# Substitutions in a minibinder against a YbaB/EbfC family nucleoid-associated protein

The target was a YbaB/EbfC family nucleoid-associated protein.

Target sequence: MDSESIEKRLAKAMAQLEATEAAVAEAEGQLAHAEATVRSSDRAVEVTVTAQGDLTSVTFLDGKYRNMPAGQLAASVLEAVQEARARMARKVMATFEPFTKPNPEAPEISGFDVDWNKIFGPGVLEGPRSDRRRGAGRLRDEISEDPED

Starting binder: MDEEKKDKKAEAIEELKEEIIEAIRKTEEAEKGNPKLKRYIKKLDKKLKKLLEKLESRKGDSYVDNFSLFPSIIILIKIIQILKIIKKQ

Computed backbone of the complex, before any changes:
Amino acid sequence: MDSESIEKRLAKAMAQLEATEAAVAEAEGQLAHAEATVRSSDRAVEVTVTAQGDLTSVTFLDGKYRNMPAGQLAASVLEAVQEARARMARKVMATFEPFTKPNPEAPEISGFDVDWNKIFGPGVLEGPRSDRRRGAGRLRDEISEDPED
Amino acid sequence: MDEEKKDKKAEAIEELKEEIIEAIRKTEEAEKGNPKLKRYIKKLDKKLKKLLEKLESRKGDSYVDNFSLFPSIIILIKIIQILKIIKKQ
Repeated sequence: MDSESIEKRLAKAMAQLEATEAAVAEAEGQLAHAEATVRSSDRAVEVTVTAQGDLTSVTFLDGKYRNMPAGQLAASVLEAVQEARARMARKVMATFEPFTKPNPEAPEISGFDVDWNKIFGPGVLEGPRSDRRRGAGRLRDEISEDPED
Repeated sequence: MDEEKKDKKAEAIEELKEEIIEAIRKTEEAEKGNPKLKRYIKKLDKKLKKLLEKLESRKGDSYVDNFSLFPSIIILIKIIQILKIIKKQ
């Protein structure tokens, strides 16, 4: 009697696992077509990144590069690429977040805690990119070599 | 700079591998104690070994590698929940 009840619970839980695997695979398939197009803050550059991490487009806007030192232009490209990748990571997180929320019908997992920030980097879980500036943007950015000037 | 982020990420990945290895050990132990559930437990063991192989074949922290980690972690969490059902009996 008790073993039959446990087997029914286990069969249900296995079916839910397999349904989750299928739902996750479907979400991965939809994300495979996703792209992020981001313009640098100075509006000099626009880039597009795919879900696979490929940089597929770099567009220089309005000829602004003609009046930019090379180092400044490189920084604008890097900024845009980093933001495009962060946007994709946030889209991935938003897509999979429902699978990570506690299920009130399932046992809570004690002793296993995933540190998403260690794996994906800070700011990925906090929504819009402006959060990154608000939380730690005033803290010295790692550029601590520049003195008070 | 990048080295600190690499160290913390690598540490998190190793912790995930250790959790999968421990879960595999628990499935093999549970199989001995629950012969009537053997079919379900063998399925879980196979899934865990696939997850471990995926993490061990990971070559770096490229965007593609990170993208595939999220589904794997979700599946691992679900498997651990099932293992707790089996342990509690």

All structures and binding outcomes were computed, and none was tested by experiment.

## Round 1

F70I and Q81E were made in helix 3 of the starting binder. F70 had rested against target M93, F96, T100, W116 and F120, and Q81 against target I109.

The interaction was predicted to benefit, and this variant became the baseline. I70 met target F96, W116, I119 and F120, while E81 stayed on I109. Binder I74 gained target F112, and binder K78 hydrogen-bonded to the target's F99 backbone. The smaller isoleucine may have let the helix settle among these aromatic rings, although neither substitution was tested alone.

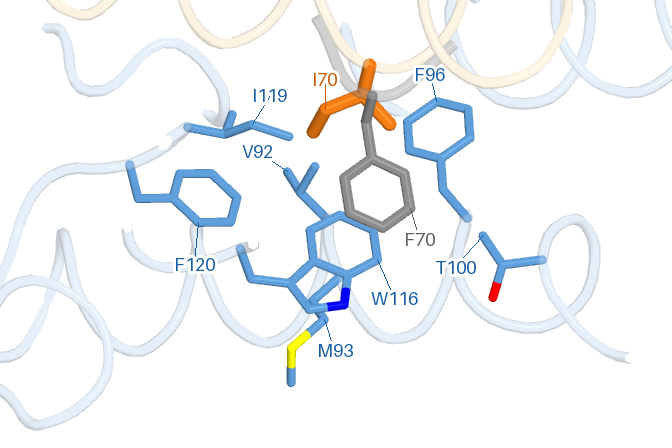
F70I near target F96, W116 and F120, with the old side chain gray, the new one orange and target residues blue. Throughout, dashed lines are the polar contacts of just the one model drawn; some don't hold up in repeat predictions, and the text doesn't count them.

## Round 2

V64I, I74L and I82S were examined in helix 3. V64 had contacted target Q52, including a backbone hydrogen bond; I74 had met target F96, F99 and F112; and I82 had covered target A13, M14 and L17.

Predicted binding was diminished, and the baseline was kept. I64 extended to target G53 and R85 but lacked the hydrogen bond, L74 exchanged F112 for T100, and S82 only grazed the target. Poorer hydrophobic coverage at 74 and 82 was a plausible cause.

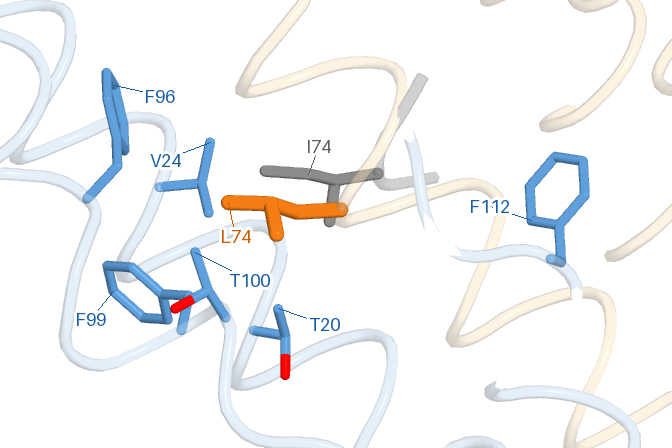
I74L beside target F96, F99, T100 and F112.

## Round 3

E15P in helix 1 was combined with Y63L and K78R in helix 3. E15 had formed a salt bridge with target K118, Y63 had brushed target Q52, and K78 had engaged target T20 and the F99 backbone.

Predicted affinity stayed level with the baseline, which was retained. P15 and L63 made no lasting contact, whereas R78 hydrogen-bonded to the target backbone at F99 and S110 and lay against I109 and F112. Either the salt bridge mattered little or arginine's added contacts offset its loss.

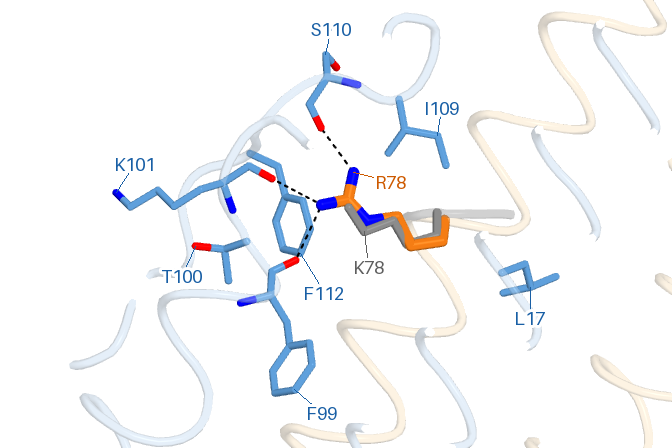
K78R near target F99, I109, S110 and F112.

## Round 4

S68K, E81Q and I85W all lay in helix 3. S68 had skimmed target E28, E81 had leaned on target I109, and I85 had scarcely reached target I6, R9 and A13.

The complex was predicted to form more readily, and all three entered the baseline. K68 remained marginal, but Q81 hydrogen-bonded to target S110, including its backbone, and W85 spread over target I6, R9, L10 and E108. An amide can donate to a backbone carbonyl, as a carboxylate cannot, and the large indole covered surface that isoleucine had missed. Both probably contributed.

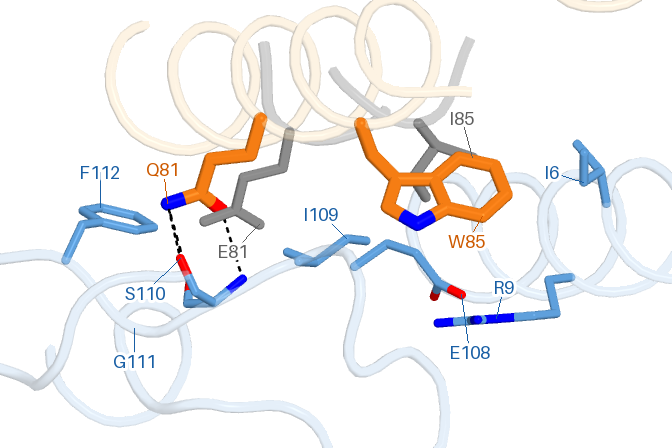
E81Q and I85W near target I6, R9, E108, I109 and S110.

## Round 5

L37V altered a binder loop, and I70V and K88E altered helix 3. L37 had touched target I6 and L10, and I70 target F96, W116 and I119. K88 had no stable partner.

The modelled interaction suffered, so the baseline stood. V37 kept only L10, V70 retained the same neighbours, and E88 remained unengaged. Binder R39 and Y40 lost their polar links to target E7. The shorter valines may have filled their hydrophobic sites less completely.

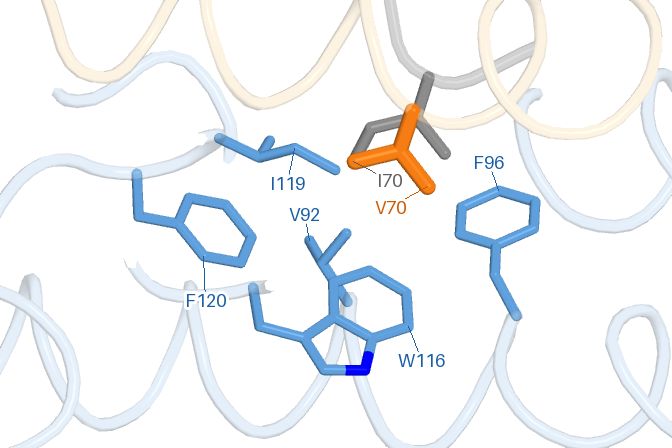
I70V beside target F96, W116 and I119.

## Round 6

This round examined F67W, Q81N and I82R in helix 3. F67 had sat against target L31, Q52 and V92; Q81 had met target I109 and hydrogen-bonded to S110; and I82 had covered target A13, L17 and I109.

Computed binding weakened, and the variant was discarded. W67 added target E28, F96 and a hydrogen bond to the A51 backbone, while R82 hydrogen-bonded to target Q16 and the A13 backbone but left I109. N81 lost steady contact. Asparagine was probably too short to reach S110, and a charge may have suited the nonpolar site at 82 poorly.

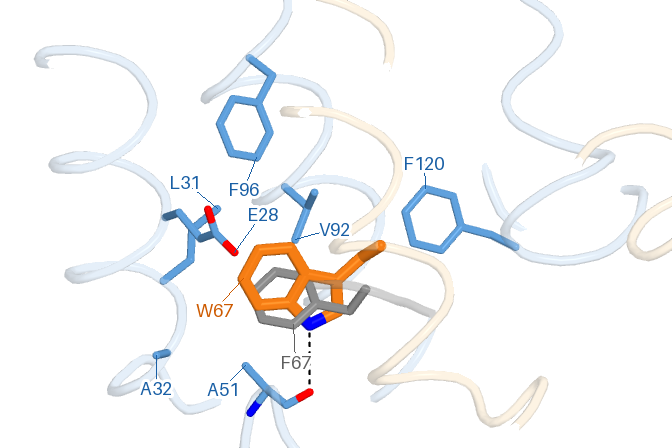
F67W among target E28, L31, A51, V92 and F96.

## Round 7

The loop substitution K36E accompanied Q81E. K36 had hardly reached target S3, whereas Q81 had held the target loop at I109 and S110.

Predicted affinity sank below the baseline, which was kept. E36 was as peripheral as the lysine, and E81 kept I109 but lost the hydrogen bonds to S110. That loss was the likelier cause, although the charge reversal at 36 could not be excluded.

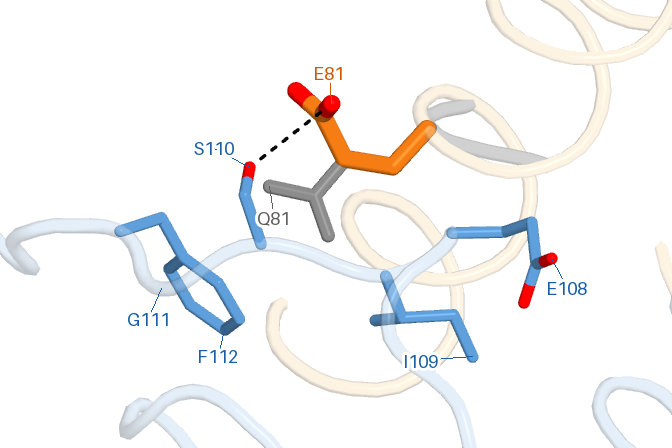
Q81E beside target I109 and S110.

## Round 8

K9Q in helix 1 was paired with I77G in helix 3. K9 had no persistent contact in the baseline, while I77 had rested on target F112.

The complex was expected to form less readily, and neither substitution was carried forward. Q9 was also unengaged, and G77 barely reached F112. Glycine probably left the ring exposed and may also have destabilized the helix.

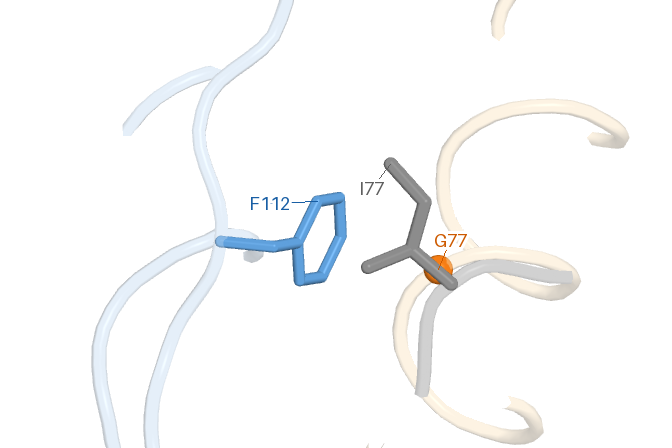
I77G beside target F112.

## Round 9

P71M and K88H were introduced into helix 3. P71 had nestled against target V24, E28 and F96, and K88 had lacked a regular partner.

The predicted interaction suffered severely, leaving the baseline in place. M71 met target V24, F96 and F99, while H88 made no steady contact. The binder shifted, with V64 and F67 leaving target Q52. Methionine was probably too long for the space that proline had occupied.

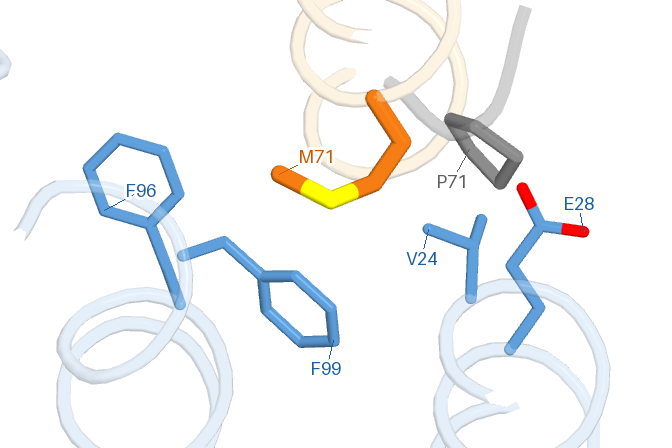
P71M near target V24, E28, F96 and F99.

## Round 10

Y40L in helix 2 was examined with V64N and I74V in helix 3. Y40 had lain along target E7, L10 and A11, hydrogen-bonding to E7. V64 had touched target Q52, and I74 target F96, F99 and F112.

Predicted binding was greatly diminished, and the variant was dropped. N64 stayed on Q52, but L40 retained only L10 and V74 lost F112. Shrinking side chains at two separate patches probably removed too much packing.

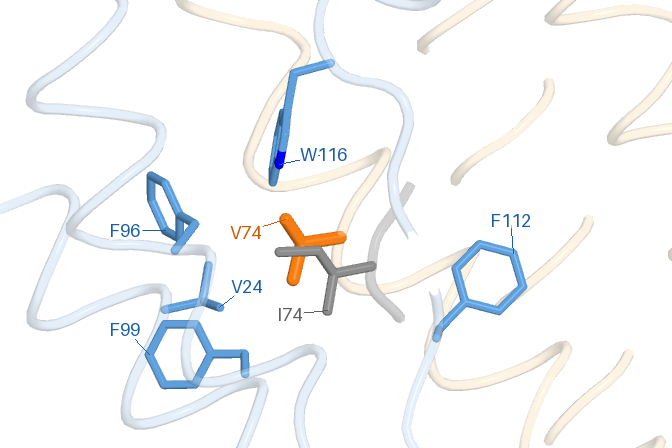
I74V near target F96, F99 and F112.

## Round 11

A12Y in helix 1 was combined with N66I and Q81E in helix 3. A12 had no stable contact, N66 had grazed target I119, and Q81 had hydrogen-bonded to target S110.

Expected affinity stayed level, and the baseline was unchanged. Y12 met target D115, K118 and I119 and hydrogen-bonded to the D115 backbone, while I66 settled against I119. E81 touched target I109 and S110 without hydrogen bonds. Given round 7, the new packing may have compensated for a cost at 81.

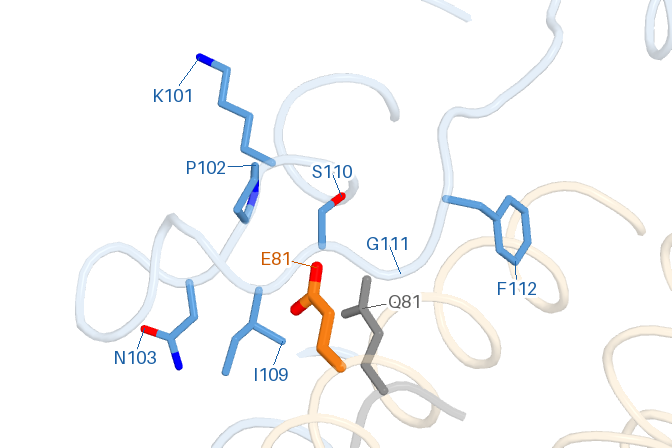
Q81E near target I109, S110 and F112.

## Round 12

P71D and Q81T changed helix 3 where P71 had met target V24, E28 and F96 and Q81 had engaged target I109 and S110.

The complex was predicted to form far less readily, and the baseline stood. D71 kept V24 but lost F96 and placed its negative charge near E28, while T81 only skimmed the target loop. Charge repulsion probably compounded the loss of glutamine's hydrogen bonds.

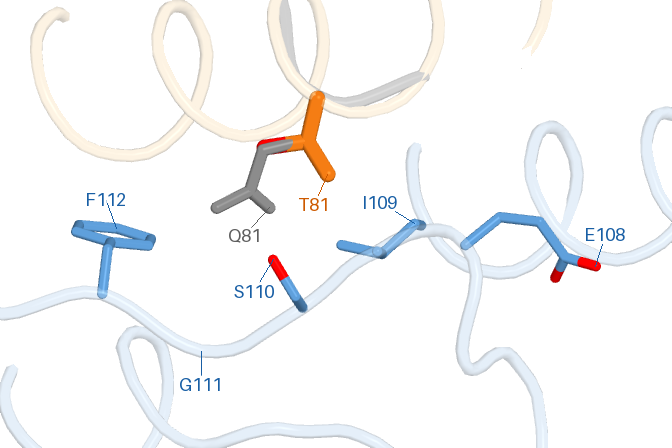
Q81T beside target E108, I109 and S110.

## Round 13

R39H in helix 2 accompanied V64Y in helix 3. R39 had formed a salt bridge with target E7, and V64 had touched target Q52.

The modelled interaction was essentially unaffected, and the baseline was retained. Y64 stayed on Q52, H39 had no steady partner, and binder Y40 lost its hydrogen bond to E7. The polar links to E7 therefore appeared dispensable, perhaps because water competed for them.

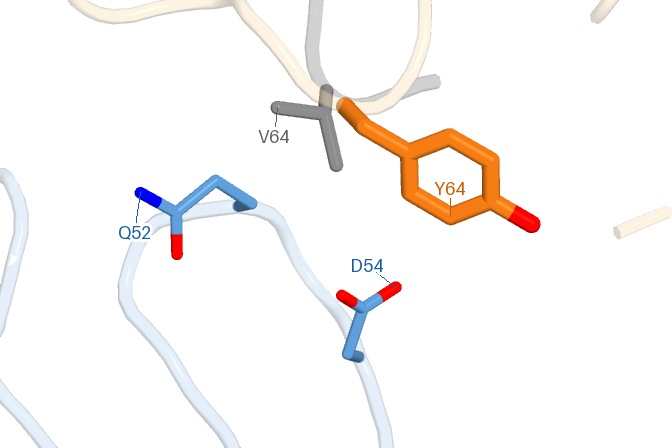
V64Y beside target Q52 and D54.

## Round 14

K54V in helix 2 was examined with N66L and K68L in helix 3. Both lysines had only brushed target E28, and N66 had done the same at target I119.

Predicted binding was little changed, so the baseline remained. V54 and L68 made no lasting contact. L66 reached target F120 and V124, but binder I70 and I73 left target I119. Packing seemed to have been redistributed, and the lysines had probably contributed little.

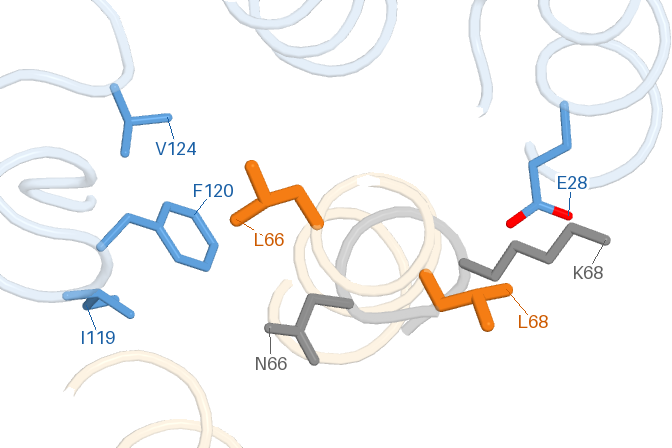
N66L and K68L near target E28, I119, F120 and V124.

## Round 15

P71G and I73T were made in helix 3. P71 had contacted target V24, E28 and F96, and I73 target I119.

Computed affinity stayed level with the baseline, which was kept. G71 only grazed proline's former neighbours and T73 had no steady contact, while binder K54 gained a salt bridge to E28 and binder F67 reached F96. Alongside rounds 9 and 12, this suggested that position 71 tolerated a smaller residue better than added length or negative charge.

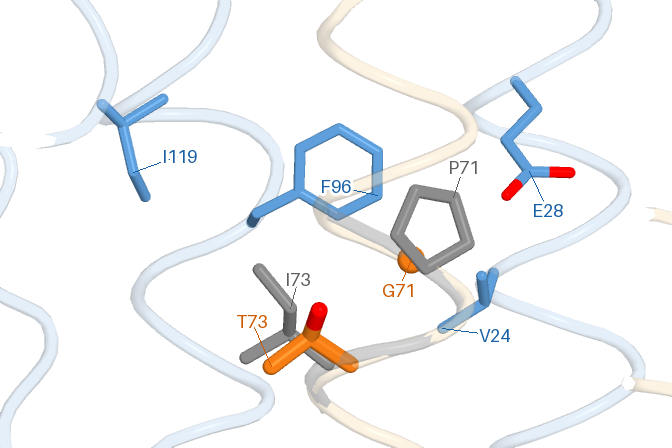
P71G and I73T near target V24, E28, F96 and I119.

## Round 16

L37R in the binder loop was paired with I74M in helix 3. L37 had covered target I6 and L10, and I74 target F96, F99 and F112.

The complex was expected to form much less readily, and the variant was set aside. R37 kept only I6, and M74 exchanged F112 for T100. Like leucine and valine, methionine failed to hold F112, suggesting that isoleucine's shape mattered, although a charge beside the target's hydrophobic patch may have shared the blame.

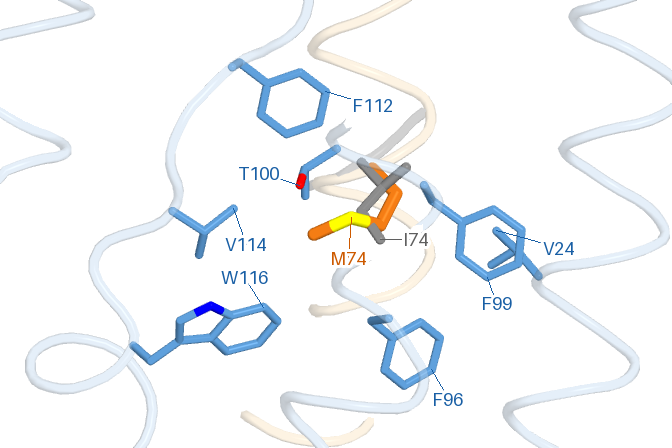
I74M near target F96, F99, T100 and F112.

## What the predictions favored

The best design was that of round 4, with a confidently modelled interface and far better predicted binding than the start. It carried S68K, F70I and I85W, with Q81 restored.

Final binder: MDEEKKDKKAEAIEELKEEIIEAIRKTEEAEKGNPKLKRYIKKLDKKLKKLLEKLESRKGDSYVDNFKLIPSIIILIKIIQILKWIKKQ

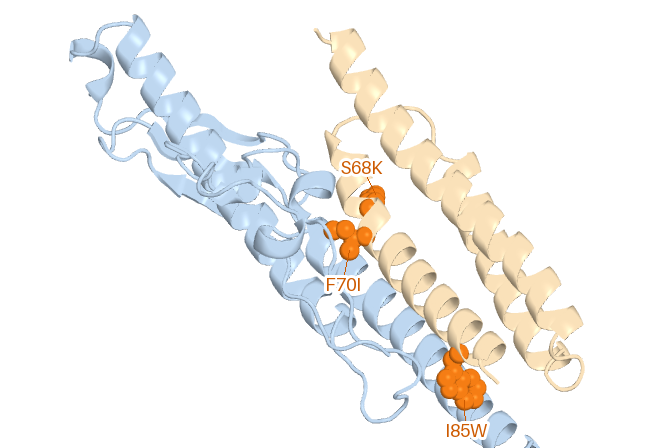
The final complex, with the target pale blue, the binder pale orange and side chains that differ from the start as orange spheres.

Because substitutions came in groups, each preference remained an inference. The predictions favored a largely hydrophobic helix 3, with isoleucine at binder positions 70, 74 and 77 against target F96, F99, F112 and W116, and at 82 against target A13 and L17. Target I6 and L10 were best covered by binder L37, Y40 and W85, with the tyrosine also reaching target A11. Glutamine at binder position 81 offered the length and hydrogen-bond donor suited to target S110, and position 71 called for a small, uncharged residue.

The predictions disfavored shortening residues 37, 40, 74, 77, 81 or 82, changing the branching at 74, placing charge at 37 or 82, and putting a long or acidic side chain at 71. Binder positions 39, 54, 63, 66, 68 and 73 accepted substitutions, but added contacts around the periphery brought no net predicted gain.